Researcher: A cysteine ends the chain of our target, a bacterial DUF1963 domain-containing protein, and lies in the loop-rich site facing a 73-residue minibinder.

The target sequence is: MVTLLLHAPAPDEHAAQTRFGGLPLVPADAPFTWPCCATCEQPMQFQGQIGVEATADRPAGLLLVFMCQNDPGCCDEWDANEGGNFALFVPAGPLTLAEPPATGLTLRETTNGARTQEQDAEDYETARRQWCEHTGQPGRQVLGQLHGAPSWLQADETPACPACGAPMHLAAQLEEGPDAHTAMNFGGGCAYLFQCAHHAGQVKFLWQC

The starting binder is: REEIVERVVQILLRQFRKYDLDEDDLDLFDNFDIHVEVTDDNIKIEVKLPDFTYRVNVDLKKDRKFRMRRVNR

Co-folded model of the target and the binder:
Amino acid sequence: MVTLLLHAPAPDEHAAQTRFGGLPLVPADAPFTWPCCATCEQPMQFQGQIGVEATADRPAGLLLVFMCQNDPGCCDEWDANEGGNFALFVPAGPLTLAEPPATGLTLRETTNGARTQEQDAEDYETARRQWCEHTGQPGRQVLGQLHGAPSWLQADETPACPACGAPMHLAAQLEEGPDAHTAMNFGGGCAYLFQCAHHAGQVKFLWQC
Amino acid sequence: REEIVERVVQILLRQFRKYDLDEDDLDLFDNFDIHVEVTDDNIKIEVKLPDFTYRVNVDLKKDRKFRMRRVNR
Repeated sequence: MVTLLLHAPAPDEHAAQTRFGGLPLVPADAPFTWPCCATCEQPMQFQGQIGVEATADRPAGLLLVFMCQNDPGCCDEWDANEGGNFALFVPAGPLTLAEPPATGLTLRETTNGARTQEQDAEDYETARRQWCEHTGQPGRQVLGQLHGAPSWLQADETPACPACGAPMHLAAQLEEGPDAHTAMNFGGGCAYLFQCAHHAGQVKFLWQC
Repeated sequence: REEIVERVVQILLRQFRKYDLDEDDLDLFDNFDIHVEVTDDNIKIEVKLPDFTYRVNVDLKKDRKFRMRRVNR
């Protein structure tokens, strides 16, 4: 069983739902510092927020993803550990839209939402192909998958949790997006968002192509 | 070197299929420029398309994984 992410119109900007582009939703009751790239020291671009349901060990919330786009290819922005991207967990609660700093390439040009659909398939690639064949919809409408097993384009790069050393769990695998001109920049490949099963605040992001 | 070019071609073909580009759309790419620079330390490839550019840099002194990325321009 694969949970597909499928293109949908953007939700209301204040809705705590999956959304690519727009302004990030952050906790209203705490200061938020917009993340900066460890290499170039400029603010990173907000890619999107992924809605996650509560589990026995973690409340529902949003996983936010930032990735440096100030000088593509020069800041190791694909790497889970080099500081060219930043992912964080925002638990359910009072939220507000964060304004970007005045510098850096901080926002995407377009905004869209996503909806989910369960697909009876053994893996993501099969699920994506089946969905496109059954619906007649183009591949660009599939935005990725939630949870499950990563479909790696290169080697298995599952990160270890910095707090406990355990292998982290896939929260989402992401395609670049529905429009080639405004898509996220994963080099024509996929991104992978991981969260620790035991430490909800430990979130990692990487991409392969 | 040959593996890197082949990988770039496969990524481009995957992009074309993803965005539903067909054989007629290839005429829009007839004028794309490919620039390759090879030094002792690096292989750099730049594929310029009408709307955007892909860049590849492989550091031959480091065992770095292949990464292509889209750039503005």

Modeller: The structures and outcomes here are computed rather than measured, so read every effect on binding as a prediction.

Researcher: What happens with Y19F and R69Y in the binder?

Modeller: The pair is predicted to be tolerated, with no gain, so the start remains the running best. In the binder's first helix, F19 still lies against target P178, D179 and A180, but loses contact with R140 and the hydroxyl's hydrogen bond to the G177 backbone. On the fourth strand, Y69 touches target P72 and G73 as arginine does.

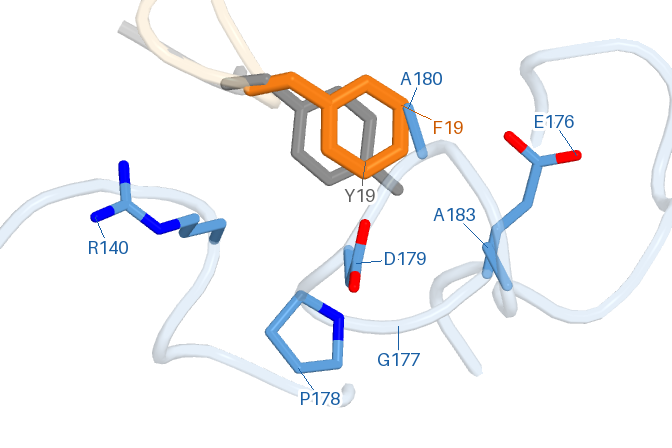
Binder Y19F, with the old side chain gray and the new one orange, near target R140 and G177 to A180 in blue. Dashes in these pictures mark polar contacts in a single prediction; some don't hold up in repeat predictions, and the text doesn't count them.

Researcher: And Y19H with F52L?

Modeller: This variant ranks lower and is set aside. Binder Y19 rests on the target's P178 to A180 loop, and the loop residue F52 on target H181. Smaller side chains may cover that surface less well, but neither replacement can be placed reliably.

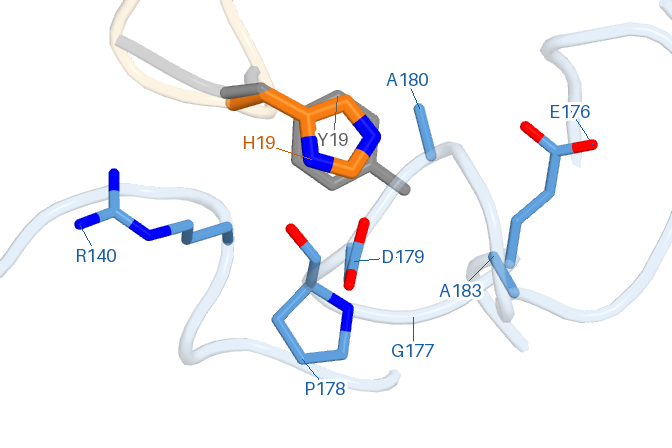
Binder Y19H, shown with target R140, P178, D179 and A180.

Researcher: What about K18A with Y19N?

Modeller: The modelled interaction gets weaker, and neither is kept. Alanine cannot form the salt bridges from binder K18 to target E175 and E176, and asparagine lacks the ring that covers the neighbouring target loop. Either loss could matter, though the new pose is uncertain.

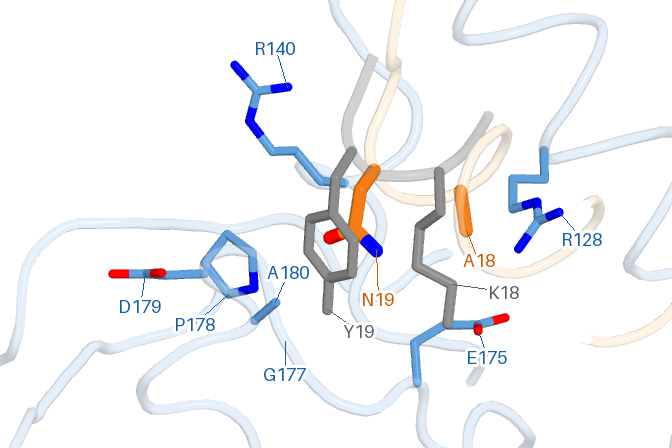
Binder K18A and Y19N, with target R140, E175 and G177 to A180.

Researcher: How does R73L fare?

Modeller: It ranks about the same, so the running best is unchanged. Neither side chain makes lasting contact with the target from this last position of the binder, which probably explains the indifference.

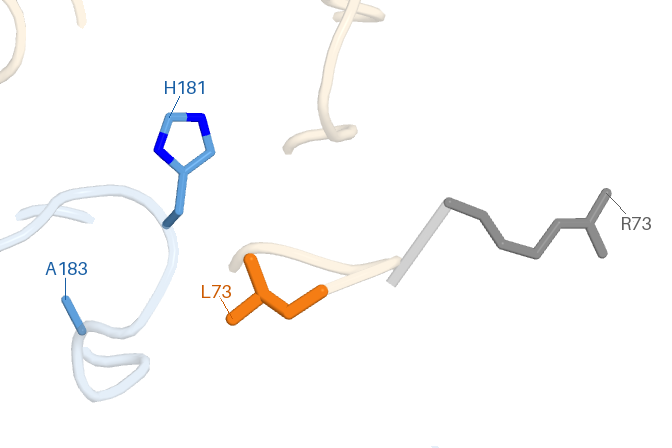
Binder R73L with target H181 and A183, the old binder overlaid on the new pose.

Researcher: What do I11L, L26V and R69Q do together?

Modeller: The modelled interaction gets much stronger, making this the running best. Binder R69 touches only target P72 and G73, whereas Q69 fits against P72, E77, N185 and W207 and hydrogen-bonds to the G73 and N185 backbones. A neutral amide plausibly suits this mix of rings and backbone groups.

In the first helix, L11 keeps target C209 but leaves G188, while V26 in the second helix, like the leucine before it, has no stable target partner. Elsewhere, binder R55 gains a salt bridge to target D71, and binder Q15 and K18 bond to the target G188 backbone, although the bonds from binder R7 to target C209 and binder Q15 to target E176 disappear. Position 69 changes most visibly, but the credit cannot be divided.

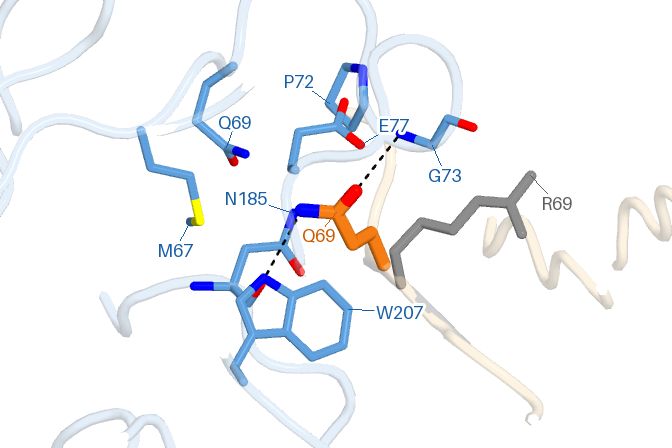
Binder R69Q among target P72, G73, E77, N185 and W207.

Researcher: From there, what about R14M, F52L and F66L?

Modeller: The combination is predicted to be damaging and is dropped. In the first helix, M14 loses arginine's glancing contact with target G187 to G189 and C209. Binder L52 keeps target H181 but not A180, and L66 on the fourth strand only grazes target C209. Binder L11, Q15 and N57 also lose contacts, suggesting that small losses add up.

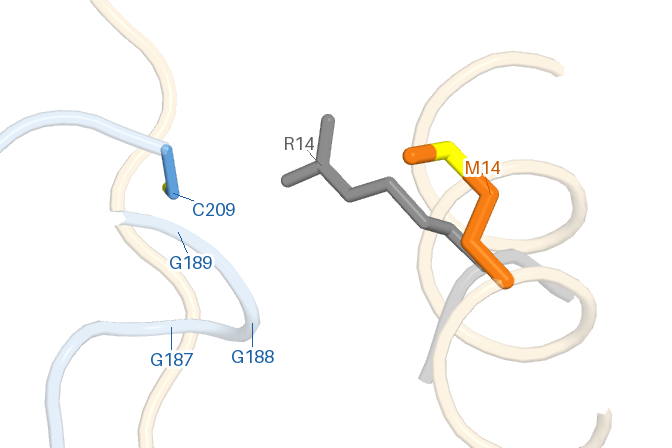
Binder R14M beside target G187, G188, G189 and C209.

Researcher: What does K18S do alone?

Modeller: It ranks far lower, so lysine stays. In the running best, K18 forms a salt bridge with target E176 and hydrogen-bonds to the G188 backbone, while its own backbone bonds to target R140. The serine variant has no dependable pose, but the likely lesson is that this acidic patch favors a long, positively charged side chain.

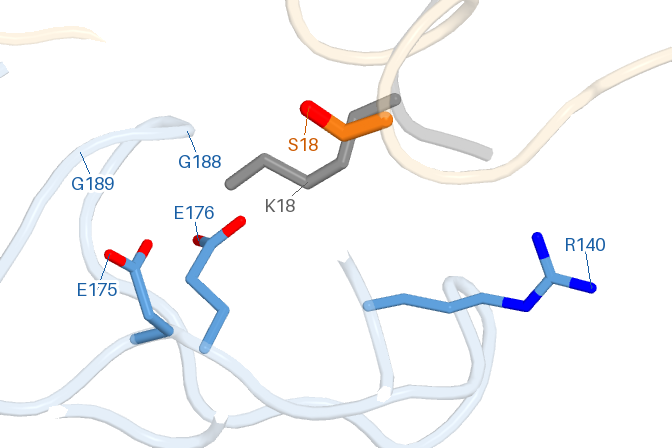
Binder K18S with target R140, E175, E176 and G188.

Researcher: And Q15N with M68H?

Modeller: The modelled interaction gets much weaker, and both are discarded. Binder Q15 bonds to the target G188 backbone, while M68 on the fourth strand lies against target G187 and pairs with it backbone to backbone. Asparagine may be too short, or histidine may disturb that pairing, but the pose is too uncertain to tell.

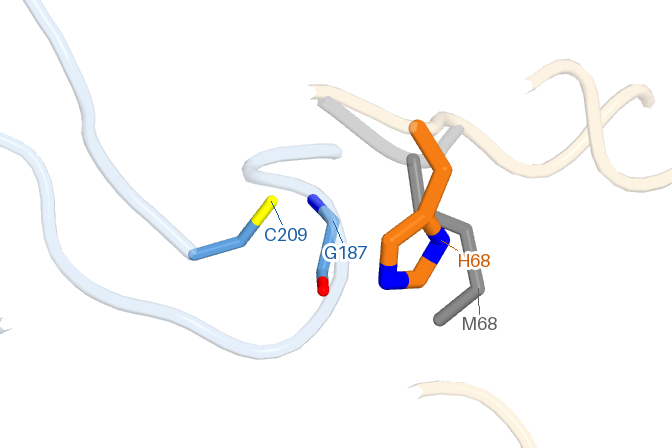
Binder M68H near target G187 and C209.

Researcher: How about R67Y with R73L?

Modeller: This pair is predicted to be advantageous and joins the running best. On the fourth strand, Y67 gives up arginine's salt bridge to target E157 but stays against W78 and W207, which may suit an aromatic ring. Binder Y19 gains a hydrogen bond to target E176, binder R70 gains one to the target A180 backbone, and binder D63 no longer sits near the like-charged target E157. L73 still has no lasting contact and is neutral alone in the starting binder, so R67Y is the likelier contributor.

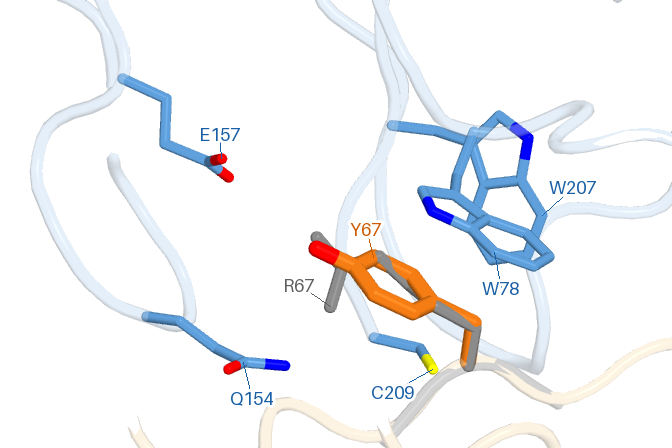
Binder R67Y with target W78, E157 and W207.

Researcher: What happens with Q69M in the binder?

Modeller: The modelled interaction is essentially unchanged, and glutamine is retained. Methionine loses the hydrogen bonds to the target backbone but lies against target P72, G73, E77, N185 and W207. Filling this space may matter more than the bonds, or nonpolar contact may compensate for them.

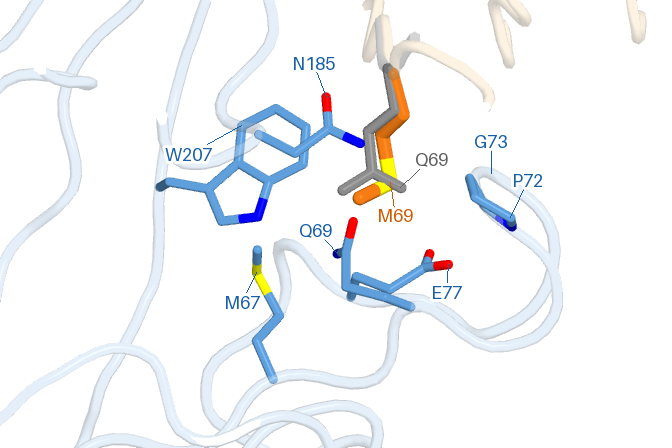
Binder Q69M among target P72, G73, E77, N185 and W207.

Researcher: And Q15E, Y19L and L73R?

Modeller: Together they are predicted to be severely damaging, so none carries forward. Binder E15 loses the bond to target G188 and brings a negative charge near E176. L19 only brushes target A180 and H181, whereas tyrosine covers P178 to A180 and bonds to E176 and G177. The salt bridge from binder D20 to target R140 also goes. Position 73 remains unengaged, so repulsion and lost loop coverage are the likelier causes.

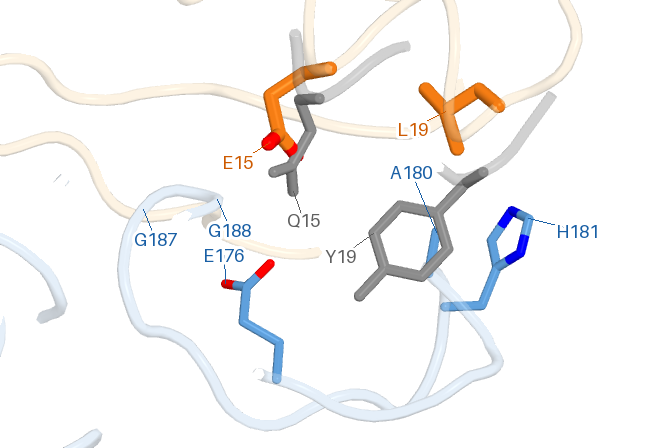
Binder Q15E and Y19L with target E176, A180, H181 and G188, the old binder overlaid on the new pose.

Researcher: What comes of N57W with K65L?

Modeller: That variant ranks far lower, leaving the running best in place. On the third strand, W57 touches target G73 and W78 but lacks asparagine's hydrogen bond to the G73 backbone. On the fourth, L65 trades a salt bridge with target E157 for faint contact with Q154 and C209. Binder R14 and Y19 lose hydrogen bonds too. Hydrophobic side chains seem a poor substitute for one or both of the replaced polar groups.

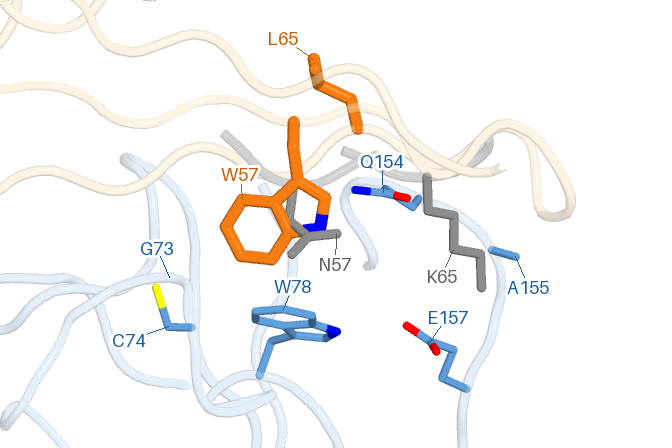
Binder N57W and K65L with target G73, W78, Q154 and E157.

Researcher: How does F66I compare?

Modeller: It is predicted to be tolerated, without an advantage, so phenylalanine stays. Binder F66 only skims target Q154 and C209, and I66 hydrogen-bonds to Q154 through its own backbone. That bond needs no ring, which suggests the side chain contributes little.

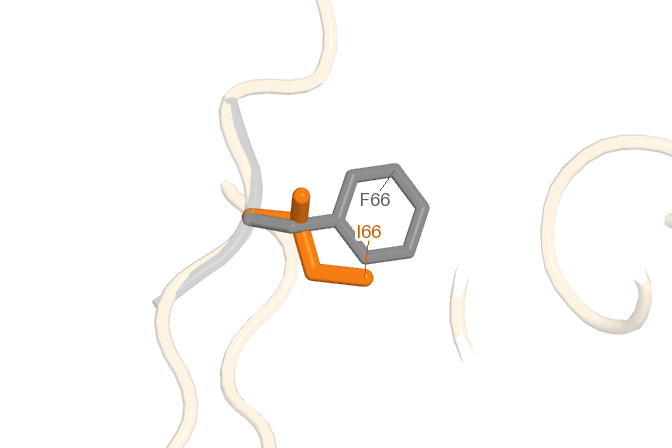
Binder F66I, with no target residue close enough to be drawn.

Researcher: What about Q15F?

Modeller: It ranks higher and becomes the running best. This first-helix position exchanges its hydrogen bond to the target G188 backbone for contact with A180, whose methyl group suits a nonpolar ring. Binder R70 also gains a salt bridge to target E176, and settles against N185 with a new hydrogen bond. The gain belongs to this replacement, though it may act partly through R70.

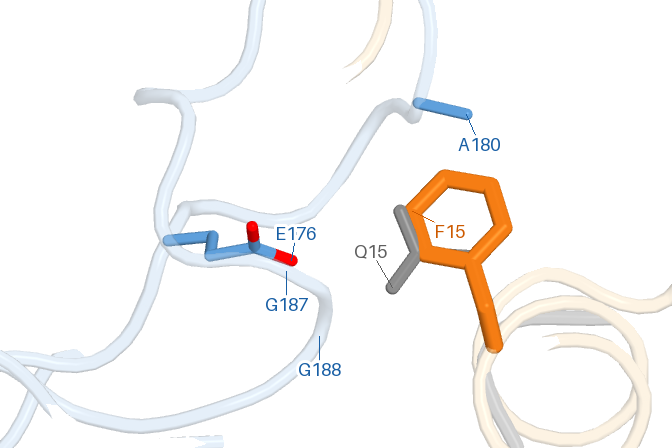
Binder Q15F with target E176, A180, G187 and G188.

Researcher: And Q69I with V71N in the binder?

Modeller: The modelled interaction gets much weaker, and neither is adopted. I69 touches target P72, G73 and W207, but loses E77, N185 and the backbone hydrogen bonds. Further along the strand, N71 hardly reaches target P72, where valine sits against it. Binder Y19, F52 and N57 lose contacts as well. Since methionine is tolerated at 69, missing hydrogen bonds there seem an insufficient explanation. Isoleucine's branched shape, the polar group at 71, or both may be responsible.

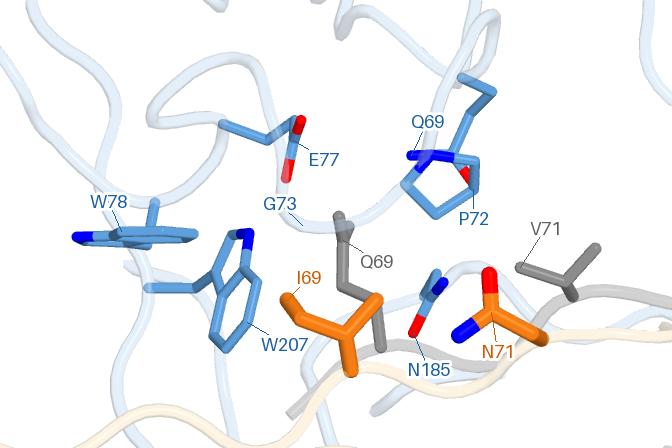
Binder Q69I and V71N with target P72, G73, E77, N185 and W207.

Researcher: Which design is best overall?

Modeller: The one carrying I11L, Q15F, L26V, R67Y, R69Q and R73L. It ranks far higher than the start, and its interface is predicted with confidence.

Its sequence is: REEIVERVVQLLLRFFRKYDLDEDDVDLFDNFDIHVEVTDDNIKIEVKLPDFTYRVNVDLKKDRKFYMQRVNL

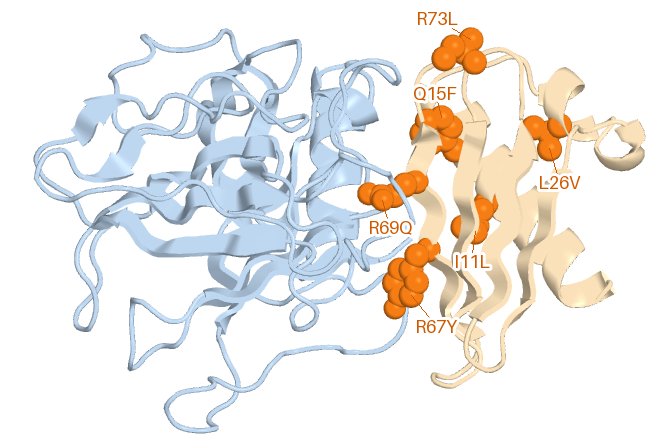
The whole final complex, with the target pale blue, the binder pale orange and side chains that differ from the start as orange spheres.

Researcher: What does this target want from a binder?

Modeller: On the binder's first helix, the predictions favor a long, positive side chain at 18 for target E175 and E176, and aromatic rings at 15 and 19 against the target loop around A180. On the fourth strand, they favor an aromatic at 67 against target W78 and W207, and glutamine or methionine at 69 reaching target E77 and N185. Around these, the best model pairs binder M68 with the target G187 backbone, binder R70 with target E176 and N185, and binder V71 with target P72.

The predictions argue most directly against a short, neutral residue at binder position 18. From combined replacements, and so less certainly, they also disfavor a negative charge at 15, smaller side chains at 19 and 52, branching at 69 alongside a polar residue at 71, and hydrophobic substitutes for the polar contacts of N57 and K65.